The target is peptidyl-tRNA hydrolase from Staphylothermus marinus.

Target sequence: MLRNTEYKQVIIVRTDIKMSKGKLAVQVAHAAVSAAFEAYKKKREWFLEWWATGQKKIVVKGGSERDLLKYAEMAKKKDLPVAIIRDAGLTELPPNTLTAVGIGPGPSRKIDEITGDLKLL

Starting nanobody (VHH) binder, numbered sequentially along the chain: EVQLVESGGGLVQPGGSLRLSCAASGFTYLVLAESWVRQAPGKGLEWIGRIYVFGITLYNPSLKSLVTISRDNSKNTLYLQMNSLRAEDTATYYCARRVYDYSSPSGYYKIYWGQGTTVTVSS

Modelled complex:
Amino acid sequence: MLRNTEYKQVIIVRTDIKMSKGKLAVQVAHAAVSAAFEAYKKKREWFLEWWATGQKKIVVKGGSERDLLKYAEMAKKKDLPVAIIRDAGLTELPPNTLTAVGIGPGPSRKIDEITGDLKLL
Amino acid sequence: EVQLVESGGGLVQPGGSLRLSCAASGFTYLVLAESWVRQAPGKGLEWIGRIYVFGITLYNPSLKSLVTISRDNSKNTLYLQMNSLRAEDTATYYCARRVYDYSSPSGYYKIYWGQGTTVTVSS
């Protein structure tokens, strides 16, 4: 039993642009669903245990597009599930605006190496 | 309220087969996973396997060839099929259900246990 291993998903949101509450919520949802699907395909046991323990999610402040892409690359190098979310531009943002990065689900300790110092949204 | 009731235990001869049932009732929250666990006399708990979302099952590697977990959603019942039973399979068998519980500080789930059903493998 992997009872001592905690699994979570971290969503890093863009903070150098303005998003309405509704837009931000939807971007977080896109990141959560897309990253979870990557975990289902490539890290099936992490996905299953995360799901079976309540799908813990944490949303953190990420900064600029360059910052979010840096975190995504760090996660890829650690072999973590990653999703990069770009808005389609049908709303208040320009087309192709990077809005969020989803990391995980995966072991909390492994994800903390990337995002542990980021502040909660 | 919520109940998990195991059944199907009893005396079986070595080499035999047995199917255990776990009937669930009264649950209103999202079911996250369901498990079978056993405890032989004088021993600790031994995990048998778990059924997850989409019907995906994972088993204790030492038992994987001997057991099958399935679920009948229309009857809200979890099953454990056991084959080629041996004396060391004598135990009390429990089902457990994980349900979503956002308020839990240690994880977003709560575990409910059944009362157990006893299987004795003996000549």

All structures and effects on binding described here are computed predictions, and none has been tested by experiment.

Per the model, the binder edit p.Val53Leu probably impairs recognition of the target. In CDR2, Val53 rests against the target's helical Trp51, whereas the leucine variant cannot be placed reliably, leaving the cause unclear. The starting design remains the parent sequence, on which the next trial builds.

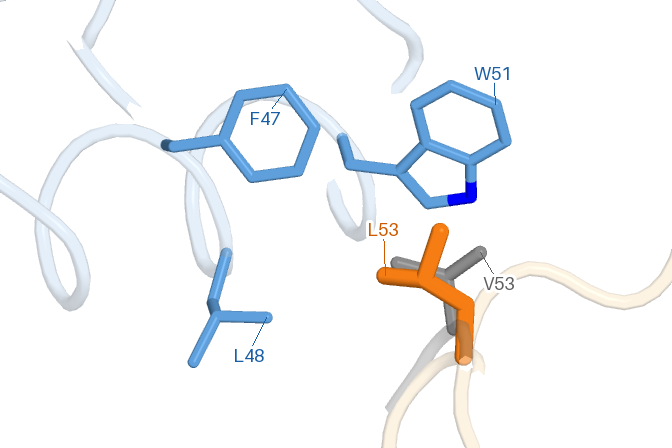
The p.Val53Leu edit, with the old side chain gray, the new one orange, and target Phe47, Leu48 and Trp51 blue. Only one of the repeated predictions is pictured each time, with dashes for its possible hydrogen bonds; the discussion ignores those that don't recur across predictions.

The binder is changed by p.Arg98Asn in CDR3, and enhanced binding is predicted. Asparagine gives up arginine's salt bridge to target Glu49 and its packing against Ala52, but keeps the hydrogen bond to the Ala52 backbone. Binder Leu32 and Phe54 gain contact with target Trp51, while packing against target Tyr40 and Glu49 is lost. A compact polar side chain may suit this helix end better than a long charged one. The edit joins the parent sequence.

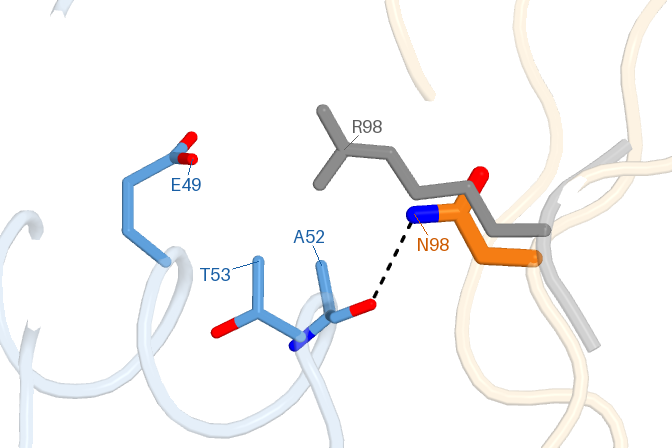
The p.Arg98Asn edit beside target Glu49, Ala52 and Thr53.

With p.Phe54Pro/p.Tyr100Gln/p.Tyr108Gly in place, the modeled binder appears to underperform the parent sequence. Proline in CDR2 removes aromatic packing against target Phe47 and Trp51. In CDR3, Gln100 only grazes target Gly54, where tyrosine packs, and position 108 stays marginal. Lost packing is a plausible cause, though no single edit can be blamed.

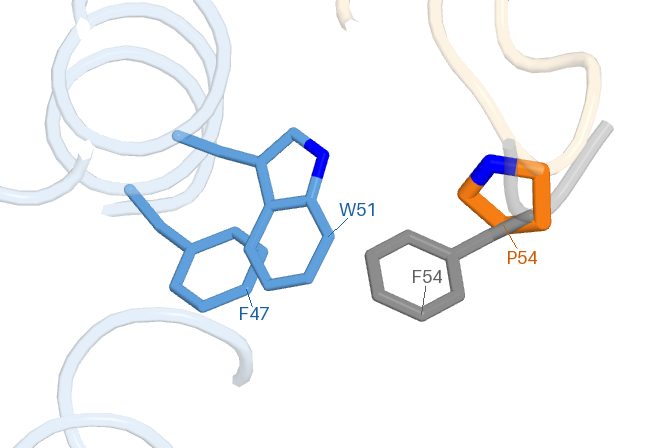
The p.Phe54Pro edit with target Phe47 and Trp51.

For p.Leu58Lys/p.Ser103Asp/p.Tyr108Gly, the predicted effect on binding is neutral. In a shifted pose, CDR2 position 58 trades packing against target Leu48 for a salt bridge to Glu45, but also brings its positive charge near target Arg3. These effects may cancel. Binder Asp103 and Gly108 make no lasting contact, and the parent sequence stands.

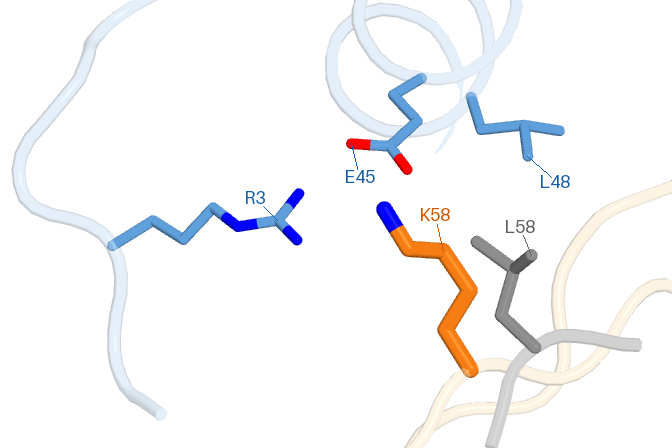
The p.Leu58Lys edit among target Arg3, Glu45 and Leu48.

Under p.Val31Ser/p.Tyr108Gly, the interface is expected to become weaker. CDR1 position 31 has no stable target contact in either form, and Gly108 loses tyrosine's light touch on target Thr53 and Gly54. The cost may be indirect: binder Leu32 leaves target Trp51, and binder Ser106 loses its backbone hydrogen bond to the target strand at Lys57.

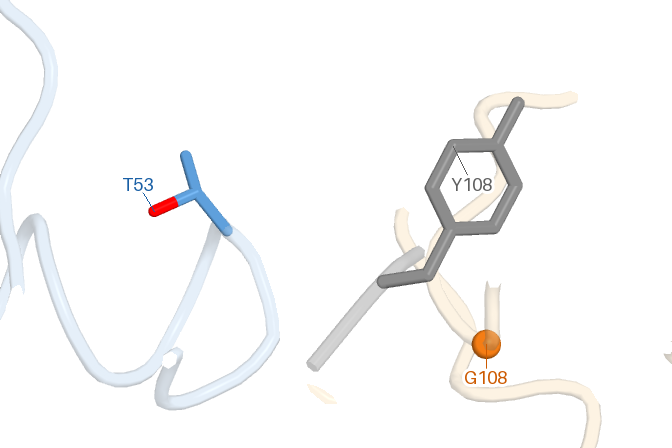
The p.Tyr108Gly edit next to target Thr53.

Once p.Glu34Asp/p.Leu58Lys/p.Tyr108Gly is made, the modeled interaction is undermined. Binder Lys58 again exchanges target Leu48 for a salt bridge with Glu45, while binder Asp34 and Gly108 hold no steady contact. The pose moves, separating binder Phe54 from target Trp51 and breaking the backbone bond to target Lys57. The new charge pair apparently does not compensate.

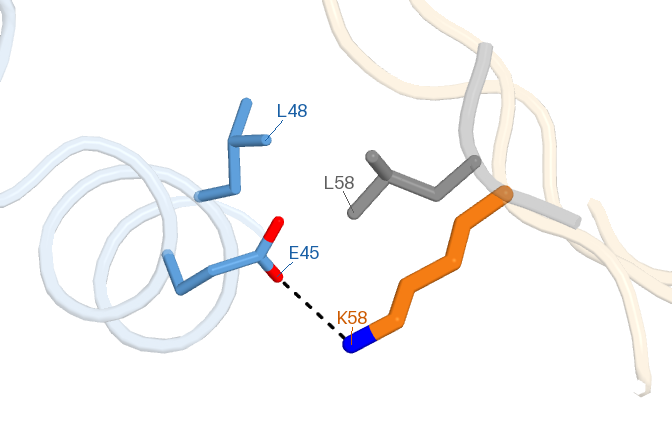
The p.Leu58Lys edit with target Glu45 and Leu48.

Per the model, p.Val31Pro/p.Val53Leu/p.Tyr108Ser probably enhances recognition. Binder Leu53 packs against target Trp51, which valine only brushes in the parent sequence. Binder Ser108 stays peripheral, and Pro31, without a stable contact, might stiffen CDR1. Since p.Val53Leu alone is unfavorable in the starting design, the gain seems to depend on its background or on the other edits. All three are carried forward.

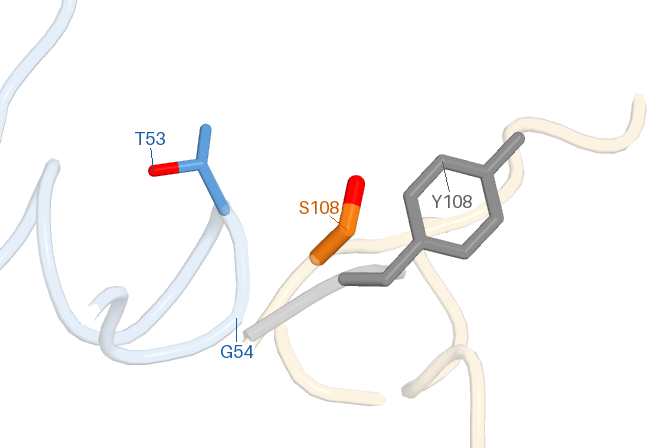
The p.Tyr108Ser edit beside target Thr53 and Gly54.

The binder is changed by p.Ser108Asn, with no net effect on predicted binding. Both small polar residues skim the target's Thr53 and Gly54, suggesting that this position has some latitude. Binder Tyr52 loses its hydrogen bond to target Glu49 at no evident cost. The parent sequence keeps serine.

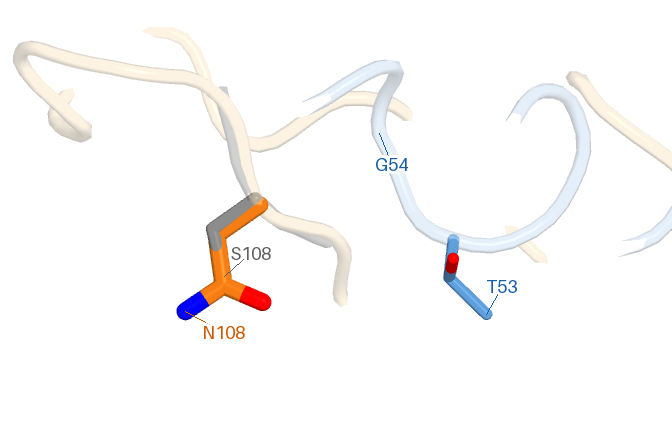
The p.Ser108Asn edit beside target Thr53 and Gly54.

With p.Leu53Val/p.Ser104Asp/p.Ser106Gly in place, the binder appears to match the parent sequence in computed binding. Binder Val53 still reaches target Trp51, and binder Asp104 finds no regular partner. Gly106 in CDR3 preserves the bond to target Lys57, as befits a backbone interaction that needs no side chain. The edits are not retained.

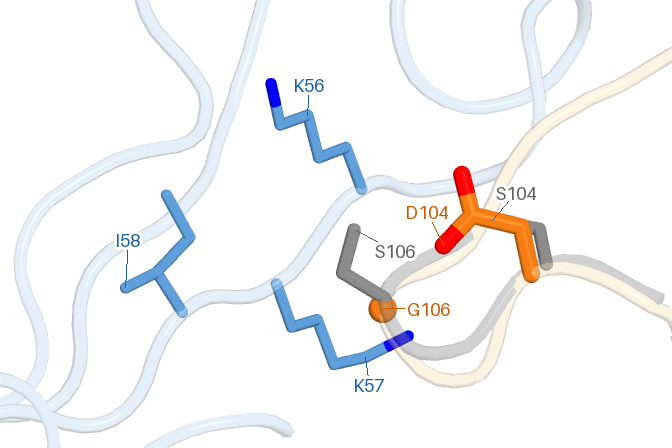
The p.Ser104Asp/p.Ser106Gly edits with target Lys56, Lys57 and Ile58.

For p.Gly107Thr in CDR3, the predicted effect is strongly unfavorable for binding. Glycine lies lightly along target residues Thr53 to Lys56, while threonine loses that approach. Despite new contacts elsewhere, binder Tyr52 disengages from target Glu49 and Ala52, and binder Leu58 from target Leu48. The loop may need glycine's small size or backbone freedom to sit here.

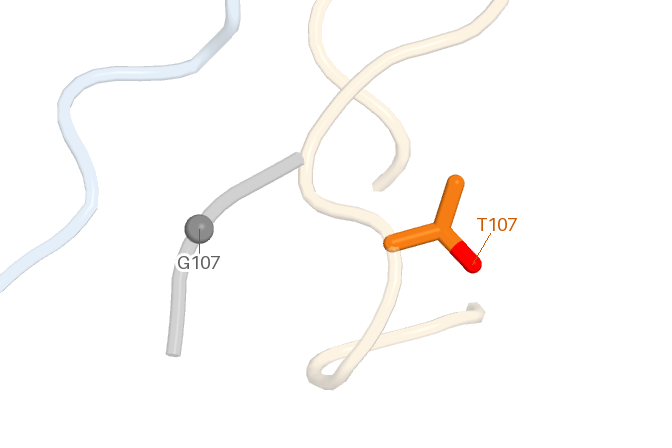
The p.Gly107Thr edit, with the old binder overlaid on the new pose and no target residue near enough to draw.

Under p.Ser106Gln/p.Gly107His/p.Ser108Tyr, the interface is predicted to become weaker. Binder Tyr108 gains packing against target Gly54 and Lys56, but Gln106 loses the backbone bond to target Lys57, and His107 loses glycine's light contacts. This again fits a preference for glycine at binder position 107, although the edits are not separated.

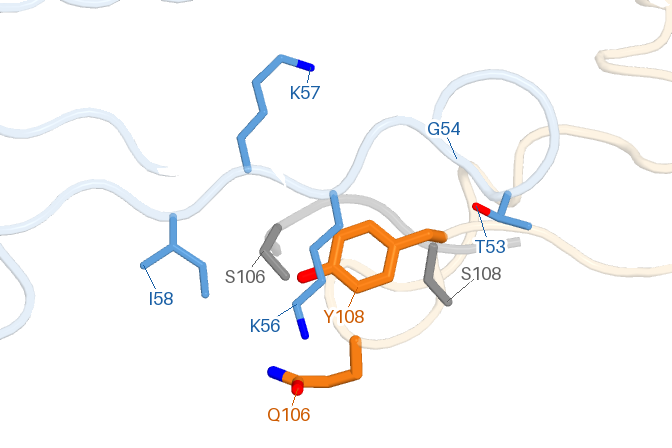
The p.Ser106Gln/p.Ser108Tyr edits with target Thr53, Gly54, Lys56, Lys57 and Ile58.

Once p.Leu53Val/p.Tyr100Met is made, the computed interaction is strengthened. Binder Met100 keeps tyrosine's packing against target Gly54 and extends it to Gln55, while binder Val53 recedes to a faint contact with target Trp51. Flexible methionine may follow this target loop better than a rigid ring, though its contribution is not isolated. Both edits enter the parent sequence.

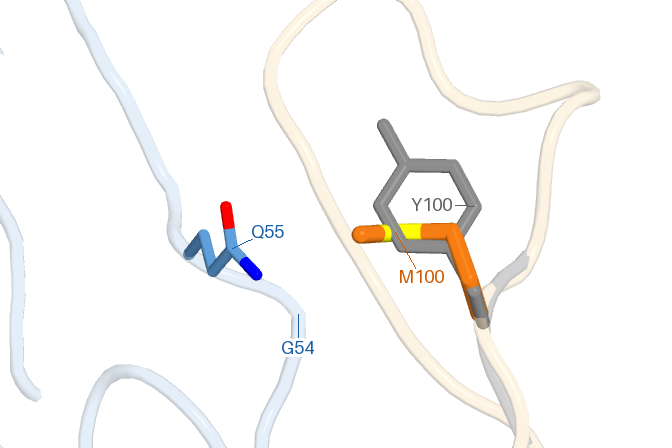
The p.Tyr100Met edit beside target Gly54 and Gln55.

Per the model, p.Pro31Val/p.Leu58Lys/p.Asn98Thr probably impairs recognition severely. In the parent sequence, Leu58 lies against target Leu48 and Asn98 bonds to the backbone of target Ala52. The variant has no dependable pose, so its contacts cannot show which replacement matters most.

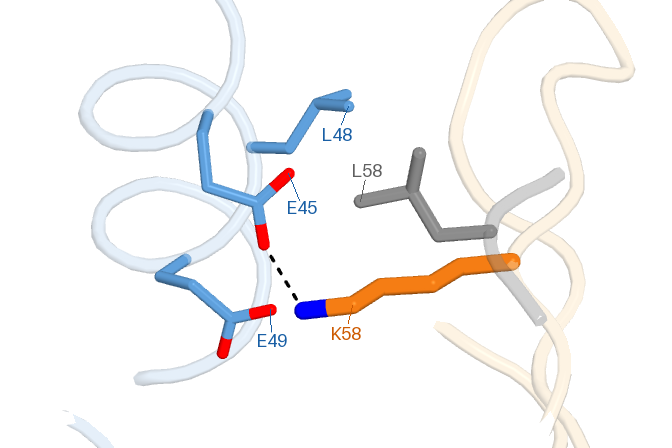
The p.Leu58Lys edit with target Glu45, Leu48 and Glu49.

The binder is changed by p.Leu58Gln/p.Asp101Ser, and impaired binding is predicted. Binder Gln58 only brushes target Leu48, and CDR3 position 101 has no stable contact before or after. Binder Trp47, Tyr52 and Ile56 also lose packing against target Met1, Ala52 and Tyr40, respectively. A polar amide may be a poor substitute for leucine against this nonpolar part of the helix.

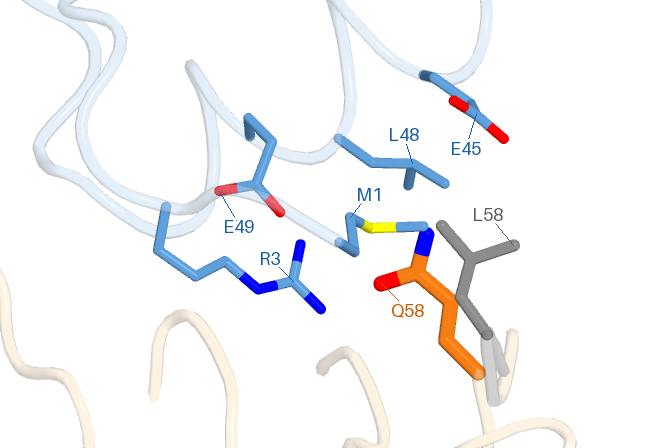
The p.Leu58Gln edit among target Met1, Arg3, Glu45, Leu48 and Glu49.

With p.Ile56Val/p.Asn98Thr/p.Ser106Glu in place, the modeled binder falls far short of the parent sequence. In CDR2, the shorter Val56 keeps target Leu48 but loses Tyr40, and binder Thr98 lacks the hydrogen bond to target Ala52. Binder Glu106 retains its backbone bond and adds a salt bridge to target Lys56 and packing against Ile58, apparently too little to offset the losses.

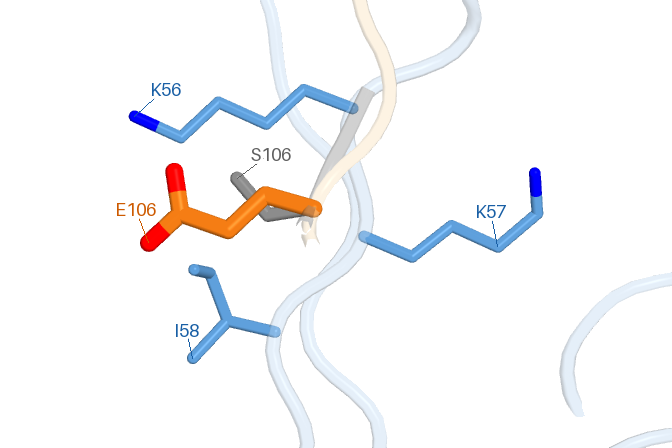
The p.Ser106Glu edit beside target Lys56, Lys57 and Ile58.

For p.Phe54Met/p.Ile56Gln/p.Asn98Leu, the computed effect is highly unfavorable for binding, and no reliable pose emerges. Binder Phe54 has no lasting contact in the parent sequence, but Ile56 packs against target Tyr40 and Leu48, and Asn98 bonds to target Ala52. Making position 56 polar and removing the amide at 98 could each contribute.

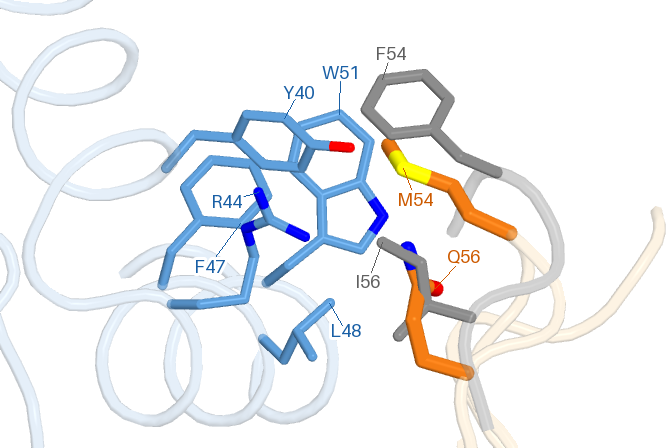
The p.Phe54Met/p.Ile56Gln edits with target Tyr40, Arg44, Phe47, Leu48 and Trp51.

Under p.Leu32Tyr/p.Ala33Val in CDR1, the interface is expected to become much weaker. Binder Tyr32 loses leucine's packing against target Trp51 and Ala52. Binder Val33 settles against that alanine, but binder Tyr52 leaves it. The larger pair may fit poorly around this small target residue.

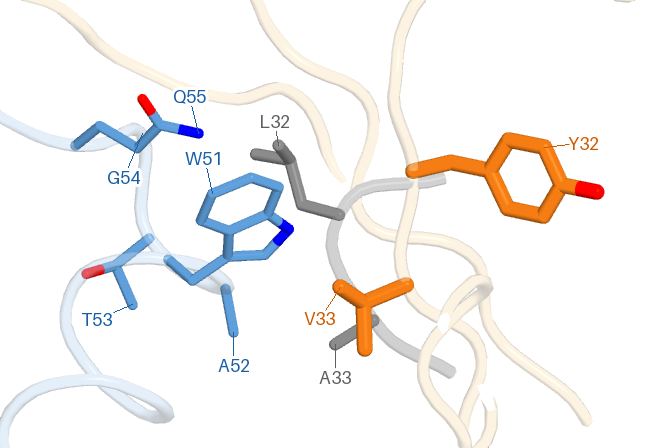
The p.Leu32Tyr/p.Ala33Val edits with target residues Trp51 through Gln55.

Once p.Pro31Val/p.Asn98Thr/p.Met100Tyr is made, the predicted interaction is severely undermined. The edits replace the binder's asparagine at target Ala52 and its methionine along target Gly54 and Gln55, and the resulting pose is too uncertain to interpret. Val31 and Tyr100 are both compatible with earlier poses, so suspicion falls on Thr98, without proof.

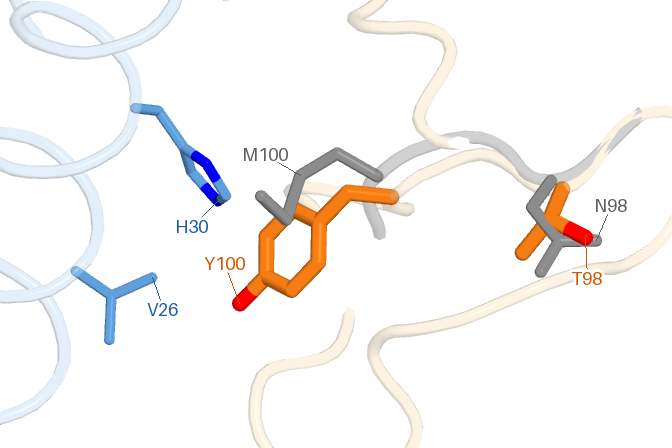
The p.Asn98Thr/p.Met100Tyr edits with target Val26 and His30, the old binder overlaid on the new pose.

The best design overall comes from the p.Leu53Val/p.Tyr100Met trial and differs from the start by p.Val31Pro/p.Arg98Asn/p.Tyr100Met/p.Tyr108Ser. Its predicted binding is far better than that of the starting design, with moderate confidence in the modeled interface.

Final sequence: EVQLVESGGGLVQPGGSLRLSCAASGFTYLPLAESWVRQAPGKGLEWIGRIYVFGITLYNPSLKSLVTISRDNSKNTLYLQMNSLRAEDTATYYCARNVMDYSSPSGSYKIYWGQGTTVTVSS

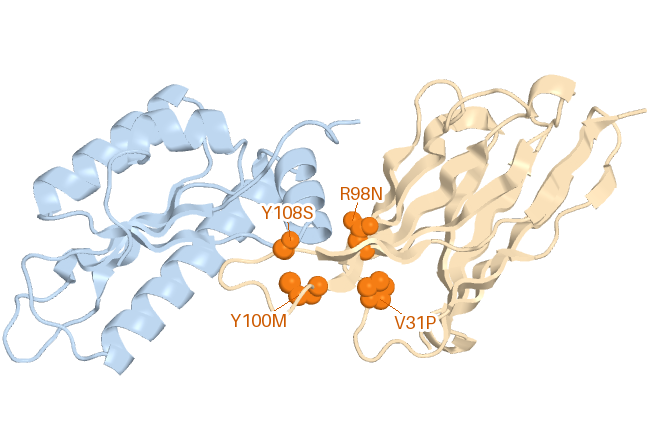
The final complex, with the target pale blue, the binder pale orange and side chains that differ from the start as orange spheres.

The predictions favor a binder that covers the target's helical surface with nonpolar side chains: Leu32 against target Trp51 and Ala52, Tyr52 against target Leu48 and Ala52, Ile56 against target Tyr40 and Leu48, and Leu58 against target Leu48. Around this patch, binder Arg50 pairs with target Glu49, framework Trp47 meets target Met1 and Arg3, and binder Tyr109 covers target Thr53. These three and Tyr52 are never varied, so their importance is inferred from contacts alone.

In CDR3, the predictions favor a compact hydrogen-bonding asparagine at 98 and glycine at 107, both supported by single edits. They also favor a backbone at 106 that can pair with target Lys57. Flexible Met100, a small polar residue at 108 and CDR1 Pro31 belong to favorable combinations, while the choice of valine or leucine at binder position 53 seems to depend on context.

The predictions disfavor threonine at binder position 107 and, on evidence from combined edits, histidine there, threonine or leucine at 98, added bulk at 32 and 33, and shorter or polar residues at 56. Designs that add salt bridges to target Glu45 or Lys56 show no predicted gain, so preserving the nonpolar packing and the hydrogen bonds to the target backbone appears to matter more.